The binder covers a patch of helix and loop on a Roadblock/LC7 family protein from Pyrobaculum, where small and hydrophobic side chains lie beside charged ones.

Target sequence: MESKYREELSLFLSRTGGDVLGAVMARRDGLPVASAAPGMDPKAISALAALALGTLRKVGDELKIGGVRQVVAYYDSRVIVMWPARELYIIAVANADANIGLIFLELERLAKRLAEL

Starting design, a 94-residue minibinder: HETHEELAEKLEKIVGKALENEGKKEKLKETLKELLEDDDEDPSLQAKQLANVILWAAESIPDPEKAQKIVKEAIANVPADALEELVELLEANS

The predicted pose of the binder on its target:
Amino acid sequence: MESKYREELSLFLSRTGGDVLGAVMARRDGLPVASAAPGMDPKAISALAALALGTLRKVGDELKIGGVRQVVAYYDSRVIVMWPARELYIIAVANADANIGLIFLELERLAKRLAEL
Amino acid sequence: HETHEELAEKLEKIVGKALENEGKKEKLKETLKELLEDDDEDPSLQAKQLANVILWAAESIPDPEKAQKIVKEAIANVPADALEELVELLEANS
């Protein structure tokens, strides 16, 4: 249910101390399922992140090194963390100086909660 | 069989012309929405991912040259077999 996913994203944002500016849960094909991303475009985030993850999945397949576990992309002004969680992608957009260790811990927790639903 | 470059040029032309024409853009958006609502295995996941980027660009980017540039860059990141699936779909529904 979309509202439950949104509540989990909002909780994730609050638990990361303000470092995460927005987060999106997306289907693997890039359609957004839920978002807590004020001032952002969740359709853009989900579509572009899913395309990137699809390419990385192909890299893993071609090199025979397995599936993608997590991706961290450092941009000039932001950090994007992409977390495959079964049939969903969790995408977090954070401040460039964000506490990445905390974000990883909270994304792992979120992914486990989603697997139990 | 067509190379990645040949398929990319076909897809860029089909989508690029659609992004410049309001009627074609609406038909493109409808075709891509129908493809994405279908949960079948066809087309492939990477074809669906590219379709989502194209749909987002068509819906959200008013400048057709900017939308075309984004689509061109997305096409470059997708393998030829996924491009072929989208070209075939779009040609059949044109």
């Amino acid at each position: 249910m979309e509202s439950k996913y949104r509540e989990e994203l909002s909780l994730f944002l609050s638990r990361t101390g303000g470092d995460v500016l927005g987060a999106v849960m997306a289907r693997r094909d890039g359609l957004p399922v839920a978002s807590a991303a004020p001032g952002m475009d969740p359709k853009a985030i989900s579509a572009l992140a899913a395309l990137a993850l699809g390419t990385l999945r192909k890299v893993g397949d071609e090199l025979k090194i397995g599936g993608v576990r997590q991706v961290v992309a450092y941009y000039d002004s932001r950090v994007i963390v992409m977390w495959p969680a079964r049939e969903l992608y969790i995408i977090a957009v954070a401040n460039a100086d964000a506490n990445i260790g905390l974000i990883f811990l909270e994304l792992e927790r979120l992914a486990k909660r989603l697997a139990e639903l | 069989h067509e190379t990645h470059e040949e398929l990319a040029e076909k897809l860029e032309k089909i989508v690029g012309k659609a992004l410049e024409n309001e009627g074609k853009k609406e038909k493109l958006k409808e075709t891509l929405k129908e493809l994405l609502e279908d949960d079948d295995e066809d087309p492939s996941l990477q074809a669906k991912q590219l379709a989502n980027v194209i749909l987002w660009a068509a819906e959200s980017i008013p400048d057709p040259e900017k939308a075309q540039k984004i689509v061109k860059e997305a096409i470059a990141n997708v393998p030829a077999d996924a491009l072929e699936e989208l070209v075939e779909l779009l040609e059949a529904n044109s």

The binder's third helix supplies most of the contacts. Its Val53 rests on target Ala47, Leu48 and Leu51, while its Leu45, Lys48, Gln49 and Asn52 meet the target loop around Asp29. All structures and effects here are computed, and none is confirmed by experiment. Each step edits the working design, meaning the best so far. Residues belong to the binder unless marked as the target's.

Q: Should Q49E with L50R be considered a gain-of-binding variant?

A: No, predicted binding falls sharply. Gln49 hydrogen-bonds to the backbone of target Arg28 and Ala50, and Leu50 grazes target Leu51. The variant cannot be placed reliably. Glutamate lacks the amide's hydrogen-bond donor and may repel target Asp29, though Arg50 could share the blame.

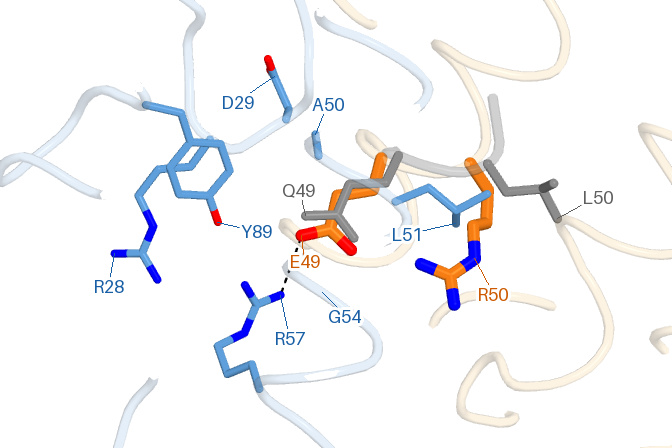
Q49E and L50R near target Arg28, Asp29, Ala50 and Leu51, with old side chains gray, new ones orange and target residues blue. Dashes in these pictures mark polar contacts in a single prediction; a bond that most other predictions lack is treated as absent in the text.

Q: How do Q46R and N77M change binding to the target?

A: They boost predicted binding, and both are kept. Gln46 only skims the target, whereas Arg46 lies against target Gly54 and hydrogen-bonds to target Thr55. In helix 4, Met77 trades a backbone hydrogen bond with target Thr55 for hydrophobic contact with target Leu51. Either edit could be responsible.

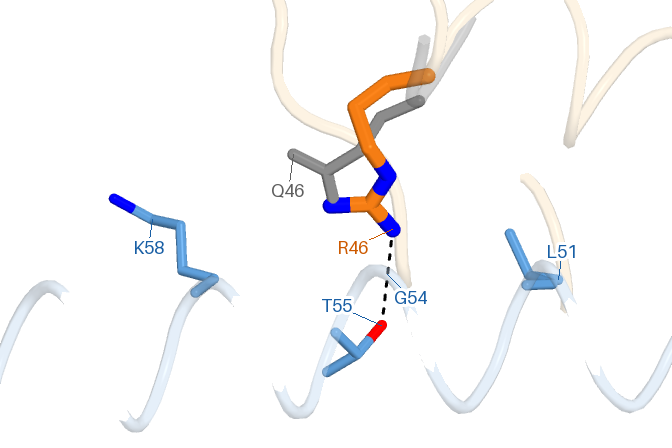
Q46R beside target Leu51, Gly54, Thr55 and Lys58.

Q: Does the variant with N52A and W56Y gain or lose affinity?

A: It gains predicted affinity and becomes the working design. Ala52 gives up a hydrogen bond to target Asp29 but still touches target Gly30. Tyr56 stays on target Lys43 and Ala44, and Ser60 takes over tryptophan's bond to target Asp41. Leu36 now reaches target Asp29 and Leu31, so the smaller side chains may allow a closer fit.

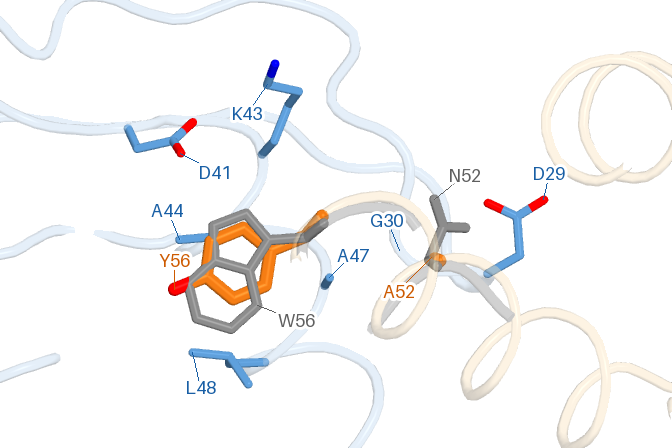
N52A and W56Y with target Asp29, Gly30, Asp41, Lys43 and Ala44.

Q: Do S60K and M77E make a stronger binder than the working design, or a weaker one?

A: A much weaker one, as modelled. Lys60 loses the hydrogen bond to target Asp41, and the binder shifts. Glu77 bonds to target Thr55 but sets a charge against hydrophobic target Leu51, plausibly a poor match.

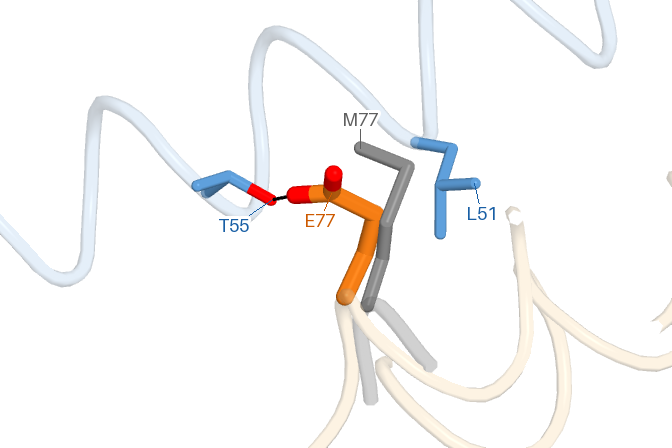
M77E next to target Leu51 and Thr55.

Q: Categorise R46V with L55A: affinity-enhancing, affinity-reducing or affinity-neutral.

A: Strongly affinity-reducing, by prediction. Val46 loses arginine's hydrogen bonds to target Thr55 and the backbone of target Leu51. Ala55 loses a glancing contact with target Leu31, and Leu36 leaves target Asp29. The two edits' costs cannot be separated.

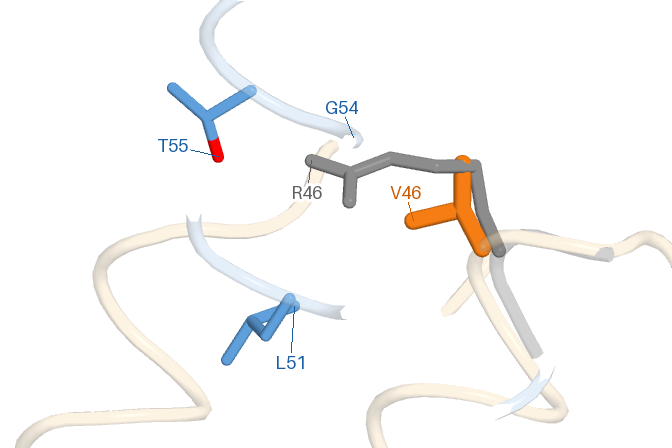
R46V with target Leu51, Gly54 and Thr55.

Q: Does R46Q with V53I count as a gain-of-binding variant?

A: No, it is predicted to lose binding. Gln46 drops arginine's hydrogen bonds and merely brushes target Lys58. Ile53 still meets target Ala47 and Leu51 but not target Leu48, so its extra bulk brings no evident benefit.

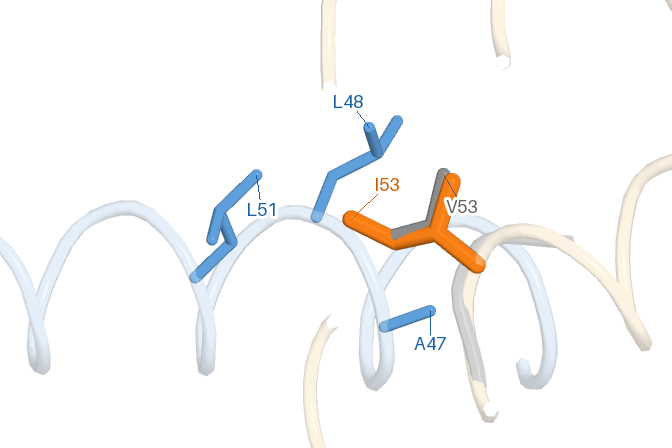
V53I among target Ala47, Leu48 and Leu51.

Q: Explain briefly how R46K and Y56I change binding.

A: They severely erode predicted binding. The edits replace both the arginine bonded to target Thr55 and the ring lying on target Lys43 and Ala44. No dependable complex emerges, perhaps because two separate parts of helix 3 lose their fit together.

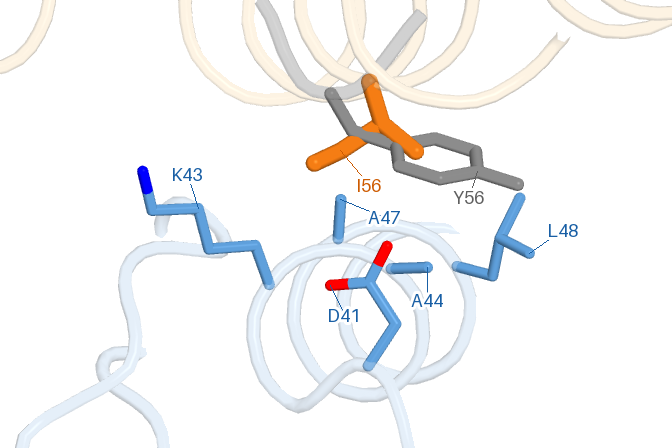
Y56I near target Asp41, Lys43, Ala44 and Leu48.

Q: Tell me whether D38N with E59V gains or loses affinity.

A: It loses a great deal of predicted affinity, and its placement is uncertain. Asp38, in a loop, has no lasting target contact, whereas Glu59 forms a salt bridge with target Lys43. Removing that charge pair is the likelier cause.

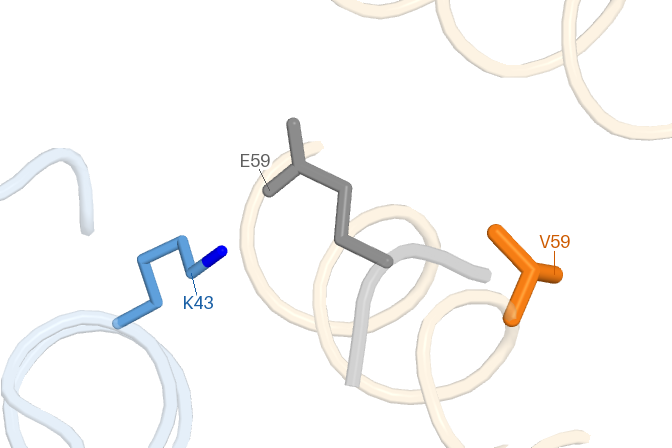
E59V and target Lys43, with the variant overlaid on the working design's pose.

Q: Which better describes D38Y with Y56A: a stronger binder or a weaker one?

A: A weaker one, by prediction. Ala56 still touches target Lys43 but misses target Ala44, and Tyr38 only grazes target Arg27. Asp39 also comes close to target Asp29, where like charges may repel.

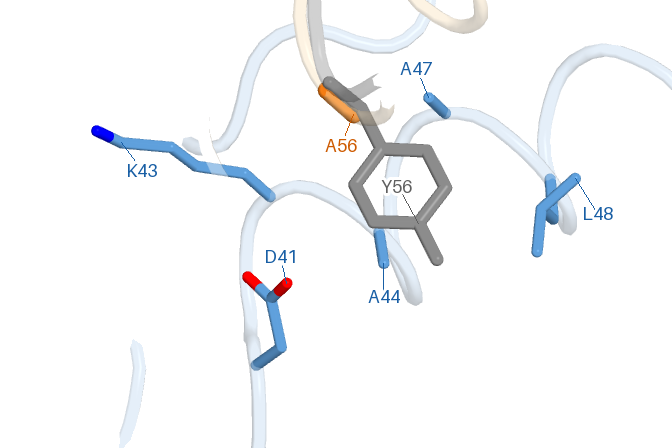
Y56A facing target Lys43, Ala44 and Leu48.

Q: Is R46Y with M77E affinity-enhancing, affinity-reducing or affinity-neutral?

A: Heavily affinity-reducing, as computed. With no trustworthy pose, the new contacts are unknown. Arg46 and Met77 both engage target Leu51 beforehand, and glutamate may again be ill-suited to that hydrophobic spot.

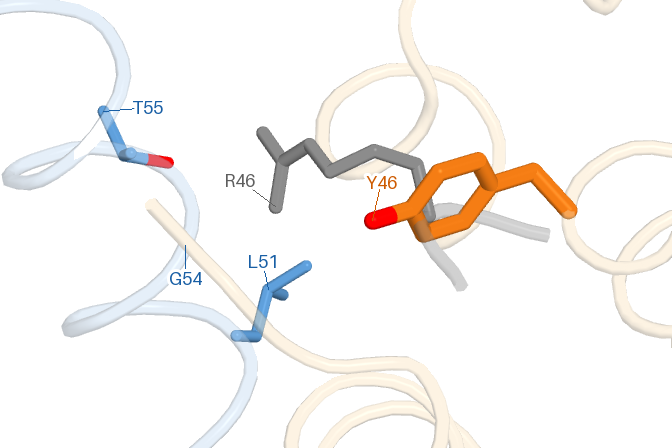
R46Y superimposed on the working design's pose, by target Leu51, Gly54 and Thr55.

Q: Should A52K with E59Y be considered a gain-of-binding variant?

A: No, expected binding drops steeply, and no clear binding mode appears. Lysine may be too long for the place where Ala52 meets target Gly30, and tyrosine cannot supply Glu59's salt bridge to target Lys43.

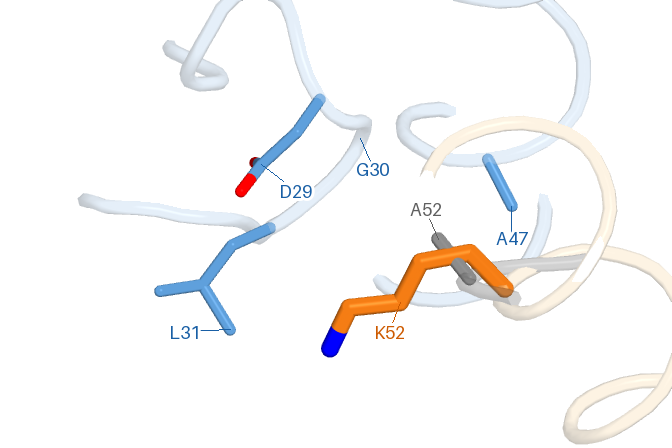
A52K beside target Asp29, Gly30, Leu31 and Ala47.

Q: How do E59L and S60N change binding?

A: They greatly erode predicted binding, leaving the pose unresolved. Leucine removes the charge paired with target Lys43, and asparagine replaces the hydroxyl bonded to target Asp41. This step again suggests that Glu59 matters, without isolating it.

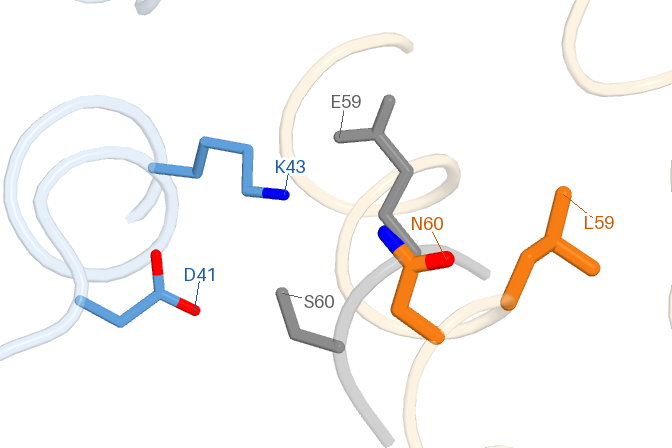
E59L and S60N laid over the working design's pose, near target Asp41 and Lys43.

Q: Does the variant with Y56F and A74T gain or lose affinity?

A: It loses much of its predicted affinity. Without the hydroxyl, Phe56 keeps target Ala44 but loses target Lys43. Thr74, in helix 4, presses on target Leu51, which alanine only skims, while Arg46 loses its bond to that residue's backbone. Either edit might disturb the fit.

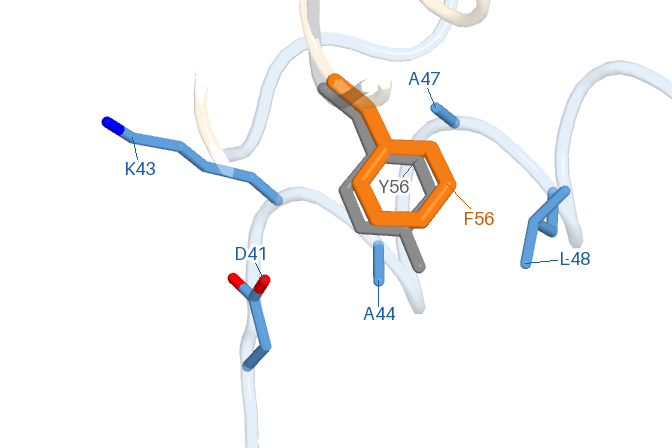
Y56F with target Asp41, Lys43 and Ala44.

Q: Do L36A and R46S make a stronger binder than the working design, or a weaker one?

A: Neither; predicted binding is about equal, and the edits are not kept. Ala36, in helix 2, retains its backbone hydrogen bond with target Arg27 and its contact with target Leu31, but loses target Asp29. Ser46 just brushes target Lys58. The contacts do not explain the tie, which suggests that Arg46's bonds are not indispensable.

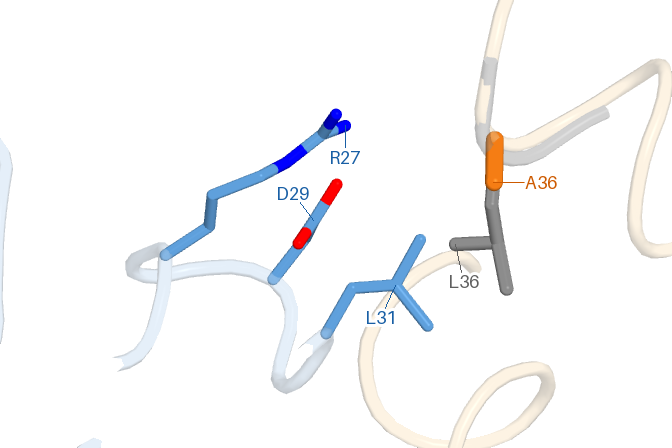
L36A near target Arg27, Asp29 and Leu31.

Q: Categorise D38F with R46K: affinity-enhancing, affinity-reducing or affinity-neutral.

A: Sharply affinity-reducing, in the prediction. Phe38 scarcely reaches target Arg27, and Lys46 keeps the charge but loses the hydrogen bonds, only grazing target Gly54. Since serine gives up those same bonds in the previous step, their loss does not fully explain this drop.

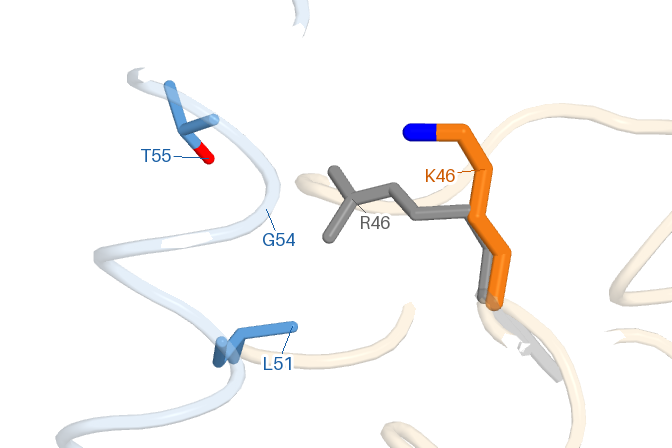
R46K alongside target Leu51, Gly54 and Thr55.

Q: Is A57V with E85Q a gain-of-binding variant?

A: Yes, it gains predicted binding, and both edits join the working design. Neither position, in helices 3 and 5 respectively, steadily touches the target before or after. Tyr56 does gain contact with target Leu48, so the benefit may be indirect, perhaps through altered packing within the binder.

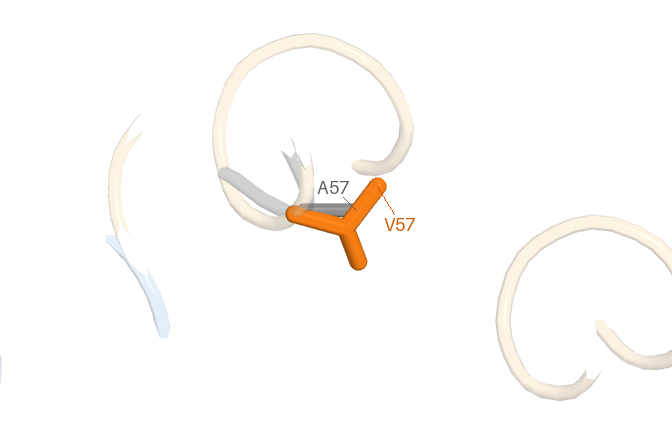
A57V, with no target residue near enough to show.

Q: How do L45F and M77P change binding?

A: They erode predicted binding badly. Leu45 rests on target Arg28 and Asp29, whereas Phe45 meets target Arg57 instead. Pro77 loses methionine's contact with target Leu51 and may distort helix 4. Val53 regains target Leu48, but Tyr56 loses it, and Leu36 leaves target Asp29.

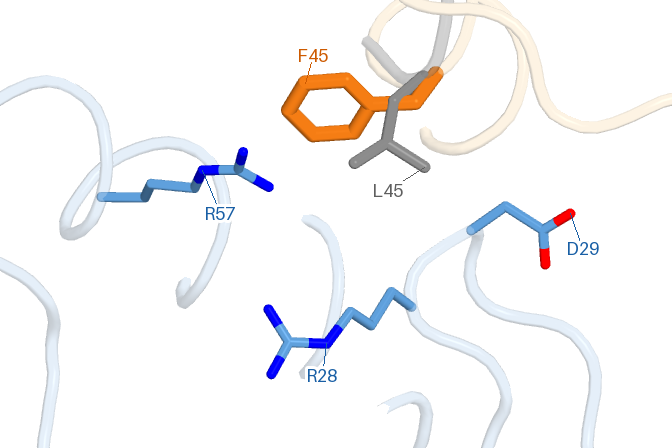
L45F with target Arg28, Asp29 and Arg57.

The best design carries Q46R, N52A, W56Y, A57V, N77M and E85Q, and is predicted to bind far better than the start.

Final sequence: HETHEELAEKLEKIVGKALENEGKKEKLKETLKELLEDDDEDPSLRAKQLAAVILYVAESIPDPEKAQKIVKEAIAMVPADALEQLVELLEANS

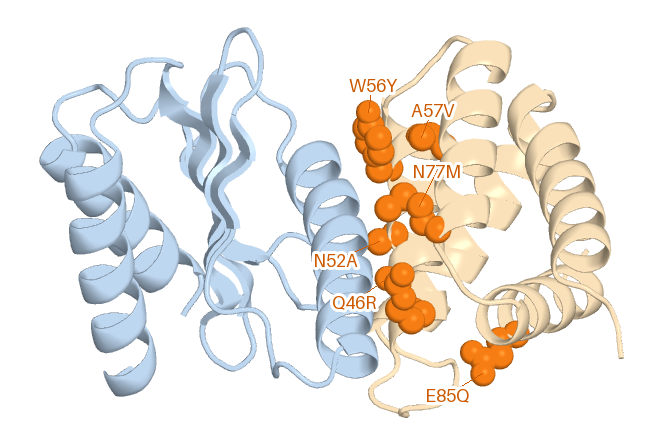
The whole final complex, with the target pale blue, the binder pale orange and side chains that differ from the start as orange spheres.

Against this target, the predictions favor an interface carried by helix 3, although paired edits leave each position's share uncertain. At the target's Asp29 loop, they favor leucine at 45, an amide at 49 to bond with the backbone, and a small residue at 52. Hydrophobic Val53 and Met77 suit the surface around target Leu51. Near target Asp41 and Lys43, the preferred set is tyrosine at 56, a negative charge at 59 and a small hydroxyl-bearing side chain at 60. Arginine fits at 46, though serine paired with Ala36 does about as well, and Val57 with Gln85 appears to help without direct contact.

The predictions disfavor variants that put a charge at 49 or 77, proline at 77, or more bulk at 45 or 52, as well as those that swap Tyr56 for a smaller nonpolar side chain or remove the salt bridge to target Lys43.